# Designing a minibinder for Nicotiana Ribonuclease 3-like

The target is Ribonuclease 3-like from Nicotiana, or possibly one domain of it. The site considered here combines helix, strands and loops, mostly near its C-terminus.

Target sequence: MMYVLQWPPTYCTINRCKPGAMERFSVHGLWPADVRGKSLNNCPGPLTDEDKKVDTMLNMDKTLEADLGVIWPNLEDGGINRNFWKYQWEKHGLCSIQSLSLMDYFKAAVTVHHNMIAINNKKNLLGYLIDANTRPSNVTVKKIRDINNAFHKLVGNNNDIYISCTMNSNHILLHEIYLCMDATLKQFVSCPPSSNARGCIQGSNCLTKNRNFGQSFILEELRLLIIKYRINKRN

Starting 84-residue binder: DARGDRDARAVLSFSPEDKRIARPILRRMIRGNRRTVREVRRALREARRNGDADADVEAYYAGMLRTLANDLRTERRMLRNLAR

Backbone model:
């Protein structure tokens, strides 16, 4: 199982997001994977009214829905959380139906997230990077190794994470972090070493930032700030 | 470049009130980018000092400095075009 986290400032350079990208990790997905670390998807199974089953589960457990909304929000502009979770269940979660029911799948995602924060007294998952002095920066390049090592307190010193980067113009940006776990989400295991930094080059550093250097938005930023000025003057 | 030139010319069609509002905002943006240039240069010096500046790191910082230089050039031209 891969517990997949995304970095919203990077995600929102390649997708249309709600204003104000969060400077904290959010869940992208919980992905069953084979022994080589390849994600499983579109598995054959009981694909009857899965959208209705997800809605029924969330209508019966409003606390679960609220908790998922905090850790696993849909970041896209106009995006609906339930539609995002339905897609993740149908594409990925059904591949784990033999070990995790619909309810157990989403409850485990919340429980694991809370445990990852609590076990080392963090406020959120960004705390691992902050405490390792690898805090996301608009200017300071971070080594892939240092990001990986920041999570050793969580996953164990013998276990590696998987890191995904994306390129935006001349910049390589931290995009996703994958925490590898057993099939029941009880223990961390090493992510397969093959490679493992998609869009990151061996020996490369990955910049984490809360703004986009790769595209020049000077005119658009100026126009937005003029609008904000006019609104604040009225208020 | 061509985008920077287009963006700098676009402020000429701002209303007189928007031109007045834009000047101090643009000065703040220029100061912010000048500060960022200093921070990037310091980060590169520290990486070199610590032995962390391989060819990929050097190229990455050089790319950031080129982008900032182009942005500052565009912002300064915008500021001149906003003159009354």
């Amino acid at each position: 199982m891969m517990y997949v986290l995304q970095w919203p400032p990077t995600y929102c350079t390649i997708n249309r997001c709600k204003p104000g990208a969060m400077e904290r990790f959010s869940v992208h997905g919980l992905w069953p994977a084979d022994v080589r670390g390849k994600s499983l998807n579109n598995c054959p199974g009981p694909l009857t009214d899965e959208d209705k089953k997800v809605d029924t589960m969330l209508n019966m457990d409003k606390t679960l829905e609220a908790d998922l909304g905090v850790i696993w929000p849909n970041l896209e502009d106009g995006g609906i959380n339930r539609n995002f979770w339905k897609y993740q269940w149908e594409k990925h979660g059904l591949c784990s139906i033999q070990s995790l029911s619909l309810m157990d799948y989403f409850k485990a995602a919340v429980t694991v997230h809370h445990n990852m924060i609590a076990i080392n007294n963090k406020k959120n998952l960004l705390g691992y990077l902050i405490d390792a002095n690898t805090r996301p920066s608009n200017v300071t390049v971070k080594k892939i190794r240092d990001i990986n090592n920041a999570f050793h307190k969580l996953v164990g010193n013998n276990n590696d994470i998987y890191i995904s980067c994306t390129m935006n113009s001349n910049h390589i940006l931290l995009h996703e972090i994958y925490l590898c776990m057993d099939a029941t989400l009880k223990q961390f295991v090493s992510c397969p070493p093959s490679s493992n930094a998609r869009g990151c080059i061996q020996g490369s550093n990955c910049l984490t930032k809360n703004r986009n250097f790769g595209q020049s938005f000077i005119l658009e930023e100026l126009r937005l700030l003029i609008i904000k000025y006019r609104i604040n003057k009225r208020n | 470049d061509a985008r920077g030139d287009r963006d700098a010319r676009a402020v000429l069609s701002f209303s007189p009130e928007d031109k007045r509002i834009a000047r101090p905002i643009l000065r703040r943006m220029i100061r912010g980018n000048r500060r960022t240039v200093r921070e990037v240069r310091r980060a590169l010096r520290e990486a070199r000092r610590n032995g962390d500046a391989d060819a990929d790191v050097e190229a990455y910082y050089a790319g950031m400095l080129r982008t900032l230089a182009n942005d500052l050039r565009t912002e300064r031209r915008m500021l001149r075009n906003l003159a009354r």

All structures and binding outcomes here are computed, not measured. Changes are always to the binder, and each variant builds on the incumbent, the best design so far. Three-digit residue numbers belong to the target, and the rest to the binder unless stated.

## A22I, I25L and Y61F

The starting design has no reliable placement on the target, so its contacts are unknown. Do these changes leave predicted binding unchanged?

No, it goes down. The variant's placement is also uncertain, so contacts cannot explain why. The start remains the incumbent.

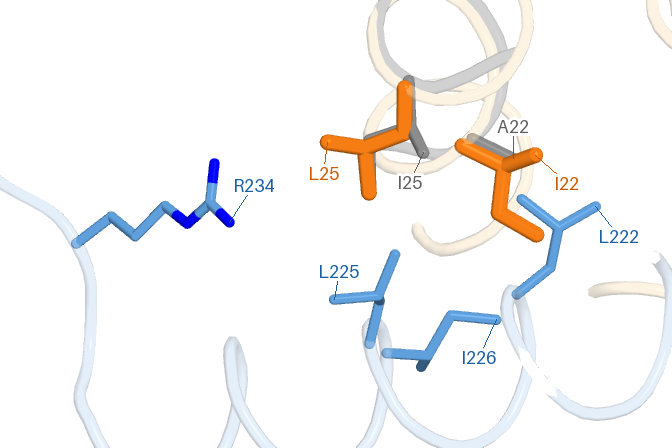
I25L and A22I appear with old side chains gray, new ones orange, and target L222, L225 and I226 blue. The close-ups each come from a single predicted structure, whose polar contacts are dashed; the text counts only contacts that most of the models share.

## F14I and D52Y

F14 and D52 sit in loops, with no known partners. Is the predicted result a gain, a loss or a wash?

A loss, again with no dependable structure to interpret.

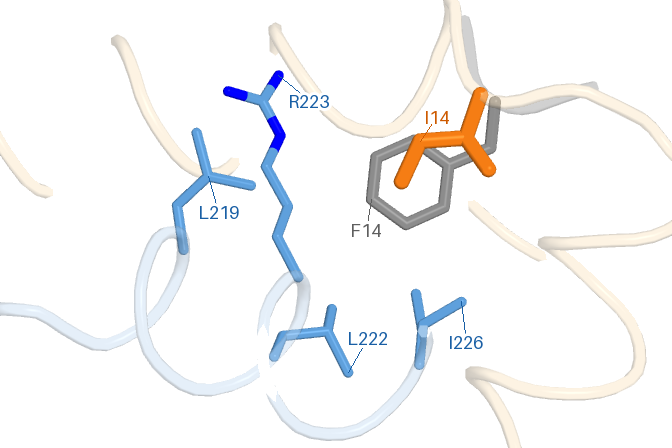
F14I is shown with target L219, L222 and I226.

## T36Q, Y60K, M64Y and D71N

T36 lies in helix 2 and the others in helix 3, all without assignable contacts. Is this variant predicted to be better, worse or tied?

Far better, and it becomes the incumbent. Q36 rests against I201, while three residues hydrogen-bond to target backbone: K60 to C165, Y64 to C165 and G199, and N71 to S169. Y64 also nestles among T166, M167 and I172. Pairing with exposed backbone probably fixes the binder's position, though no single change can take the credit.

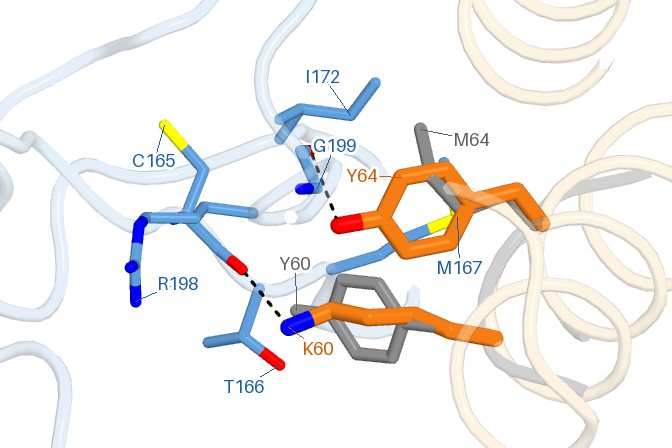
M64Y and Y60K are shown with target C165, M167 and G199.

## V11I, E17K, D54N and N71H

V11 grazes L219 and L222, D54 grazes target K38, E17 forms a salt bridge with R230, and N71 bonds to S169. How do these changes alter predicted recognition?

It worsens sharply, and the placement becomes unreliable. Lysine may repel R230, and histidine may fit poorly beside S169.

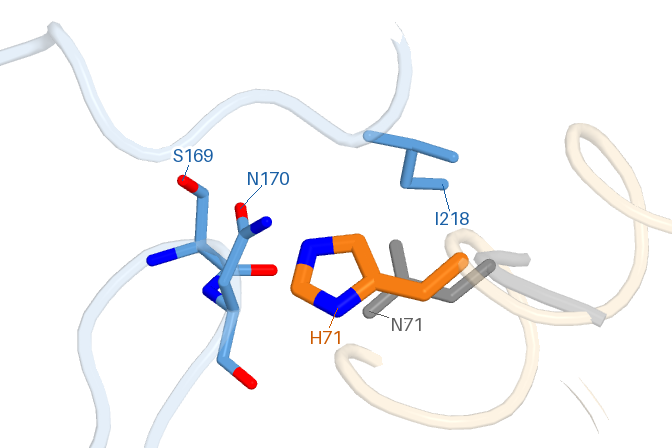
N71H is shown with target S169, N170 and I218.

## E39R and Y61F

E39 lies against I201, while Y61 contacts A197 and bonds to the G199 and C200 backbone. Do these changes strengthen predicted binding?

Yes, and both are carried forward. F61 gives up those bonds and sits against G199 and I201, while R39 makes only glancing contact. Q36 gains hydrogen bonds to S204 and the N170 backbone, and N33 meets N170. Better seating of helix 2 may outweigh the lost bonds.

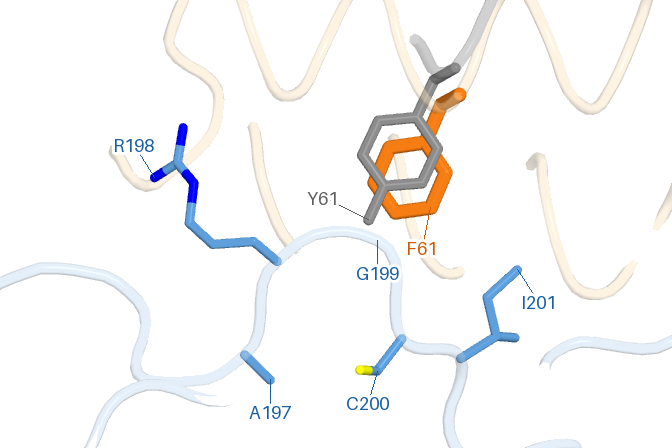
Y61F is shown with target G199, C200 and I201.

## R3K, E17M, L26A and N33G

R3 in helix 1 touches S216. In helix 2, E17 and L26 brush R230 and L222 respectively, and N33 bonds to N170. Will the modelled binder engage more strongly?

No, far less strongly, with no trustworthy placement. Glycine removes the side chain that reaches N170 and may loosen the helix.

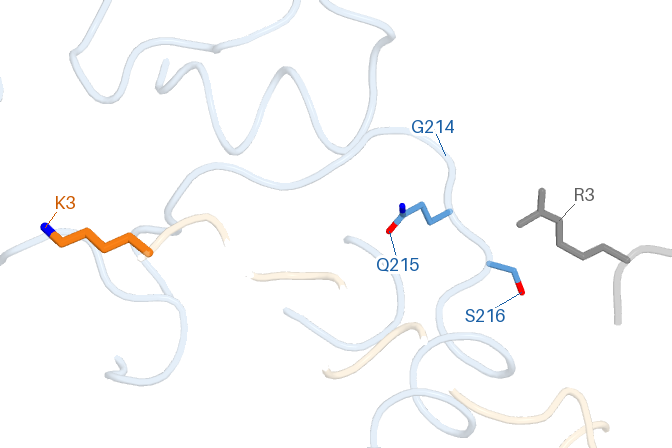
R3K is shown with target Q215 and S216.

## Q36E and D56G

Q36 bonds to N170 and S204, and D56 in helix 3 skims R198. Do these changes leave predicted binding as it is?

No, it falls steeply, and the placement is uncertain. Charged glutamate cannot donate hydrogen bonds as glutamine does, which may matter, as may glycine's flexibility.

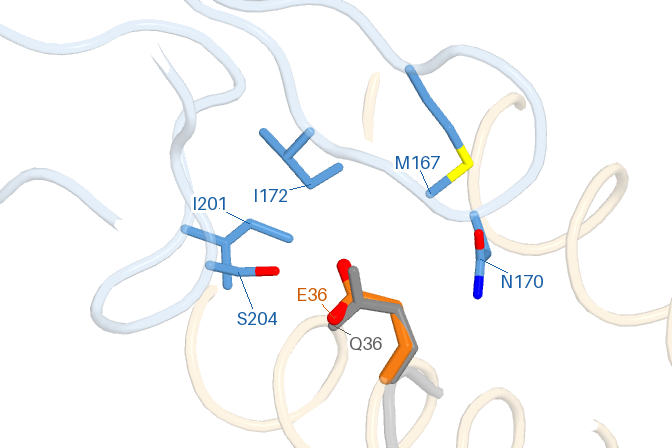
Q36E is shown with target N170 and S204.

## I21M, K60Y and Y64I

I21 lies against I226, Y229 and R230, while K60 and Y64 both bond to C165. Is the computed result a gain, a loss or a wash?

A large loss, leaving no credible placement. Removing the ring and hydroxyl of Y64 is one plausible cause.

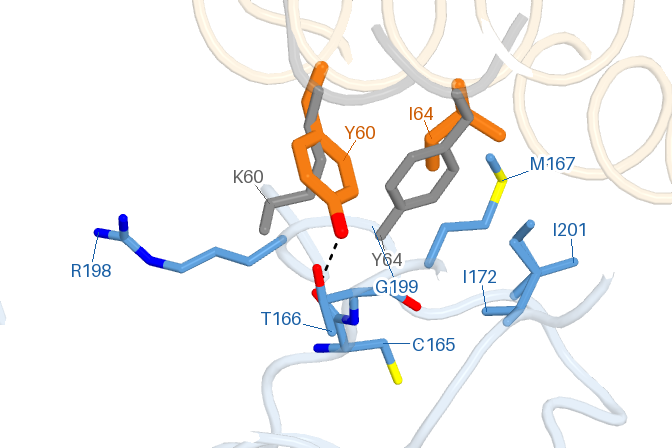
Y64I and K60Y are shown with target C165, M167 and G199.

## V37T, A55D and E75M

V37 and A55 have no consistent target partners, and E75 in helix 3 touches I218. Does the prediction come out better, worse or tied?

Better, making this the incumbent. M75 keeps the I218 contact, Q36 reaches I172, and N71 adds a bond to N170, although D54 loses a salt bridge to R198 and T74 leaves I218. Methionine plausibly suits nonpolar I218 better than a charge does, but the other changes could help indirectly.

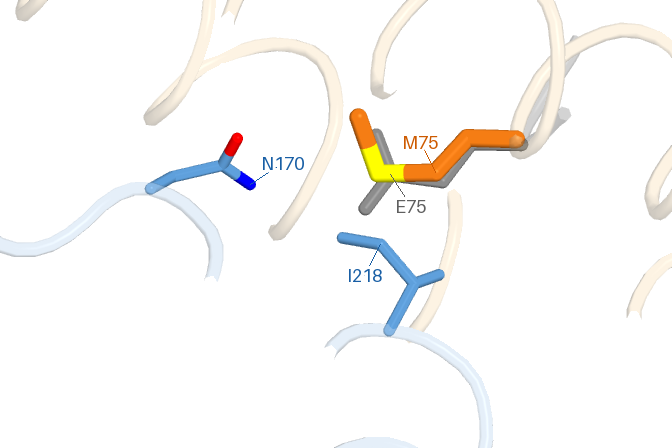
E75M is shown with target N170 and I218.

## D52Q and L68E

Loop residue D52 bonds through its backbone to S195, and L68 in helix 3 contacts M167 and N170. What happens to predicted recognition?

It worsens. Q52 bonds to the S194 backbone instead, E68 retains only M167, and the N33–N170 bond and E17–R230 salt bridge disappear. A charge beside nonpolar M167 is probably costly.

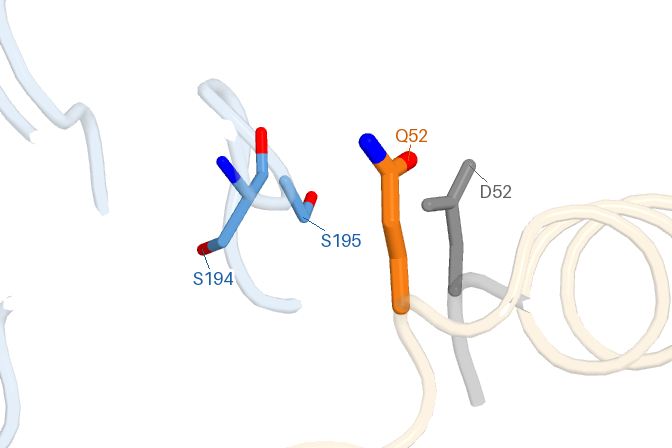
D52Q is shown with target S194 and S195.

## E17H, R39S, Y64N and T67I

E17 pairs with R230, R39 skims the I201 loop, Y64 spans the target's strands and that loop, and T67 touches M167. Do these changes strengthen modelled binding?

No, it weakens. N64 bonds to the backbone of C165, M167 and G199 but no longer reaches I172 or I201, and H17 loses the salt bridge. Hydrogen bonds alone may not replace the ring's packing.

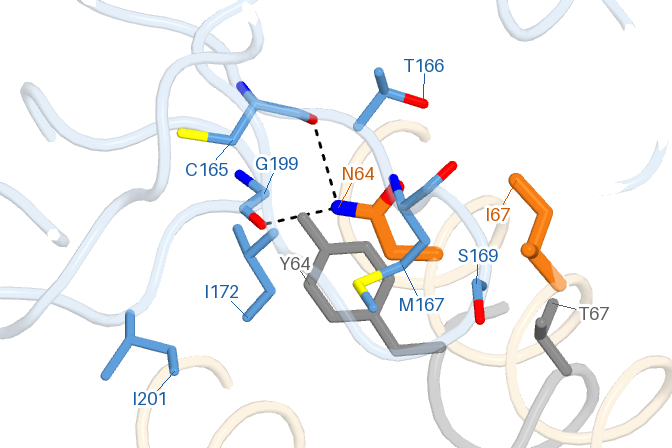
Y64N and T67I are shown with target C165, M167 and G199.

## Q36T, Y64W and N71D

All three original residues make hydrogen bonds: Q36 to N170 and S204, Y64 to C165 and G199, and N71 to S169 and N170. Is the binder expected to engage more strongly?

No, much less strongly. T36 and W64 touch the target without bonding to it, and D71 bonds only to the N170 backbone. Bulk at position 64 seems insufficient without a well-placed hydroxyl.

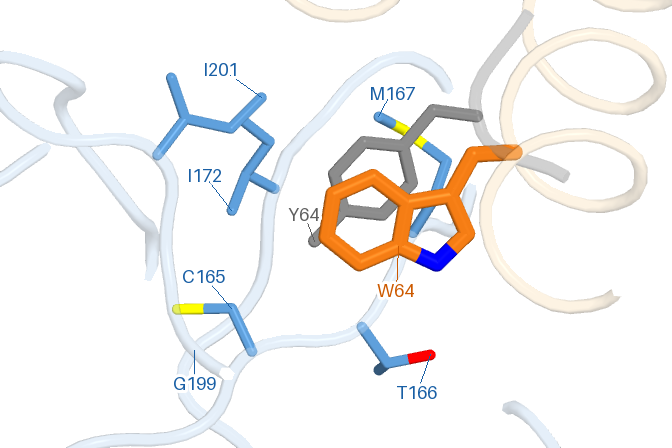
Y64W is shown with target C165, M167 and I201.

## D18N, I25Q, L68I and N71H

D18 pairs with R230, I25 lies against L222, L225 and I226, and L68 and N71 both meet N170. Does predicted binding stay unchanged?

No, it drops greatly, and the binder shifts. Both R230 salt bridges vanish, Q25 loses I226, I68 loses N170, and H71 makes no hydrogen bonds to the target. Polar glutamine probably also suits the leucine patch poorly.

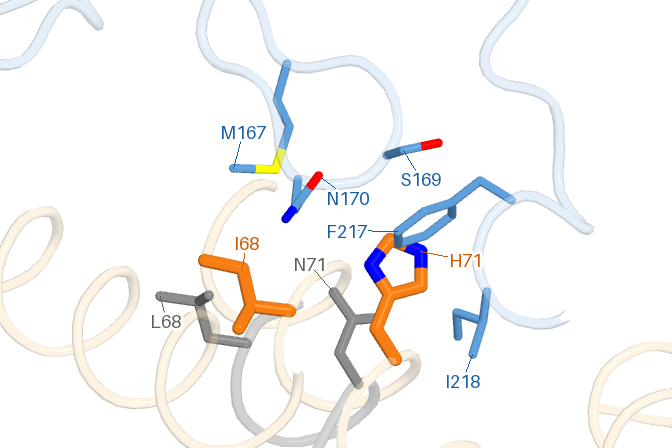
N71H and L68I are shown with target M167, S169 and N170.

## I25V, D52N, D56E and Y64R

I25 contacts the target helix, D52 holds S195, D56 pairs with target K38, and Y64 links C165 and G199. Should we expect a gain, a loss or a wash?

A large predicted loss. R64 still bonds to C165 but sheds most of the ring's contacts, N52 disengages, E56 loses the salt bridge, and V25 trades I226 for Y229. The damage is probably shared among these sites.

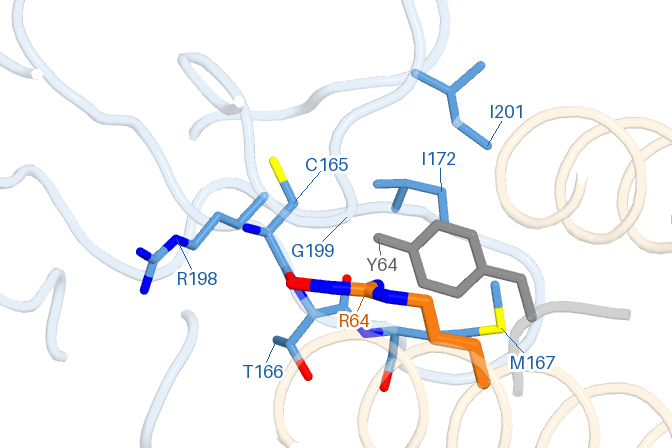
Y64R is shown with target C165, I172 and G199.

## E17K, R39Q, L68M and T74N

E17 pairs with R230, R39 brushes I201, L68 meets M167 and N170, and T74 has no regular partner. Is the modelled variant better, worse or tied?

Far worse. K17 leaves the target and M68 loses N170, although Q39 settles against I201. As with the earlier E17K variant, repulsion from R230 is a reasonable suspect.

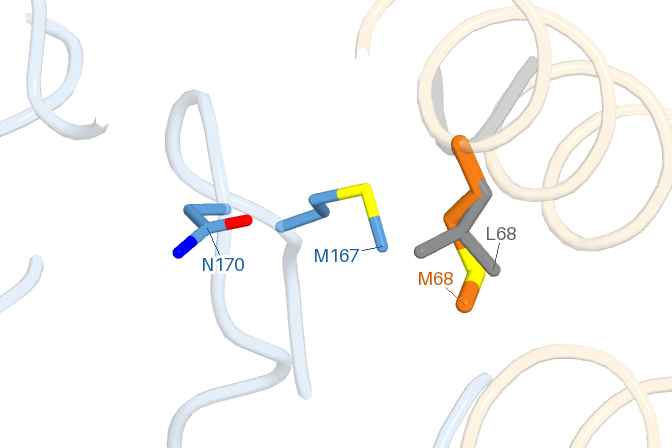
L68M is shown with target M167 and N170.

## Q36T and K60Y

Q36 bonds to N170 and S204, and K60 to the C165 backbone. How does restoring both starting residues alter predicted recognition?

It worsens greatly. All these bonds disappear, Y60 lies against R198 and G199, and V40, F61 and Y64 each lose some contact. The long polar side chains may help seat their neighbours.

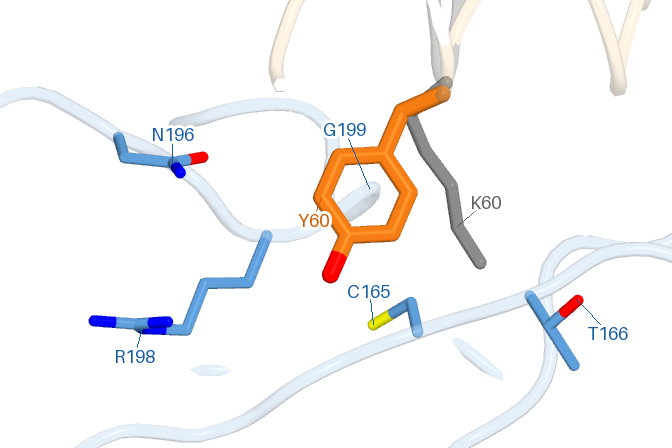
K60Y is shown with target C165, R198 and G199.

## D18E, Q36K and D52E

D18 pairs with R230, Q36 links N170 and S204, and D52 holds S195. Do these changes strengthen computed binding?

No, it gets much weaker, even though E52 bonds to S195. K36 keeps the N170 backbone bond but loses S204, E18 only grazes R230, and N33 lets go of N170. Side-chain length appears to matter even when charge is preserved.

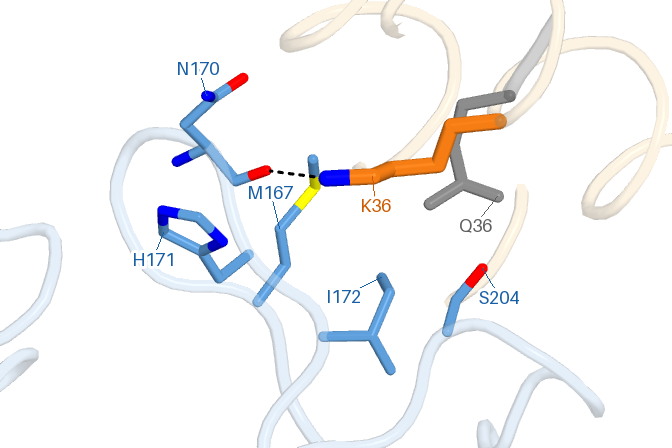
Q36K is shown with target N170, I172 and S204.

## R28E, Q36F and K60W

R28 in helix 2 has no lasting target contact, while Q36 bonds to N170 and S204, and K60 to C165. Will the modelled binder engage more strongly?

No, far less strongly. F36 leans on N170 and W60 on R198 and G199, but neither hydrogen-bonds there, and E17 loses its salt bridge. Aromatic surface seems a poor substitute for these polar links.

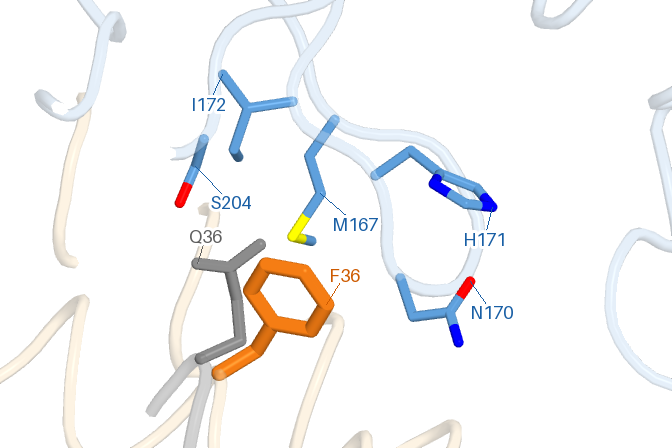
Q36F is shown with target N170, I172 and S204.

## What this target wants from a binder

The best design is the V37T, A55D and E75M variant, which also inherits T36Q, E39R, Y60K, Y61F, M64Y and D71N. It is predicted to bind far better than the start, with a confidently modelled interface.

Final sequence: DARGDRDARAVLSFSPEDKRIARPILRRMIRGNRRQTRRVRRALREARRNGDADDDVEAKFAGYLRTLANNLRTMRRMLRNLAR

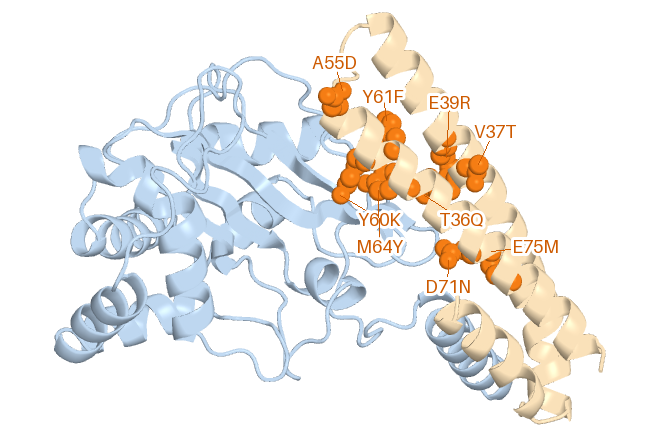
The final complex shows the target pale blue, the binder pale orange, and side chains that differ from the start as orange spheres.

At the target's strands and loops, the predictions favor side chains that hydrogen-bond to backbone: glutamine at 36, lysine at 60, tyrosine at 64 and asparagine at 71. Y64 combines those bonds with broad packing, supported by nonpolar F61 and L68, while N33 adds a bond to N170.

Along the target helix from I218 to I226, they favor a hydrophobic face built from F14, I21, I25, M29, M75 and M78. Acidic residues border the interface, with E17 and D18 meeting R230, and D56 meeting target K38.

The predictions disfavor lysine at 17, aromatics at 60, polar residues at 25 or 68, glycine at 33 or 56, and every tested replacement for Q36, Y64 or N71. Because the changes always come in groups, each of these preferences remains an inference.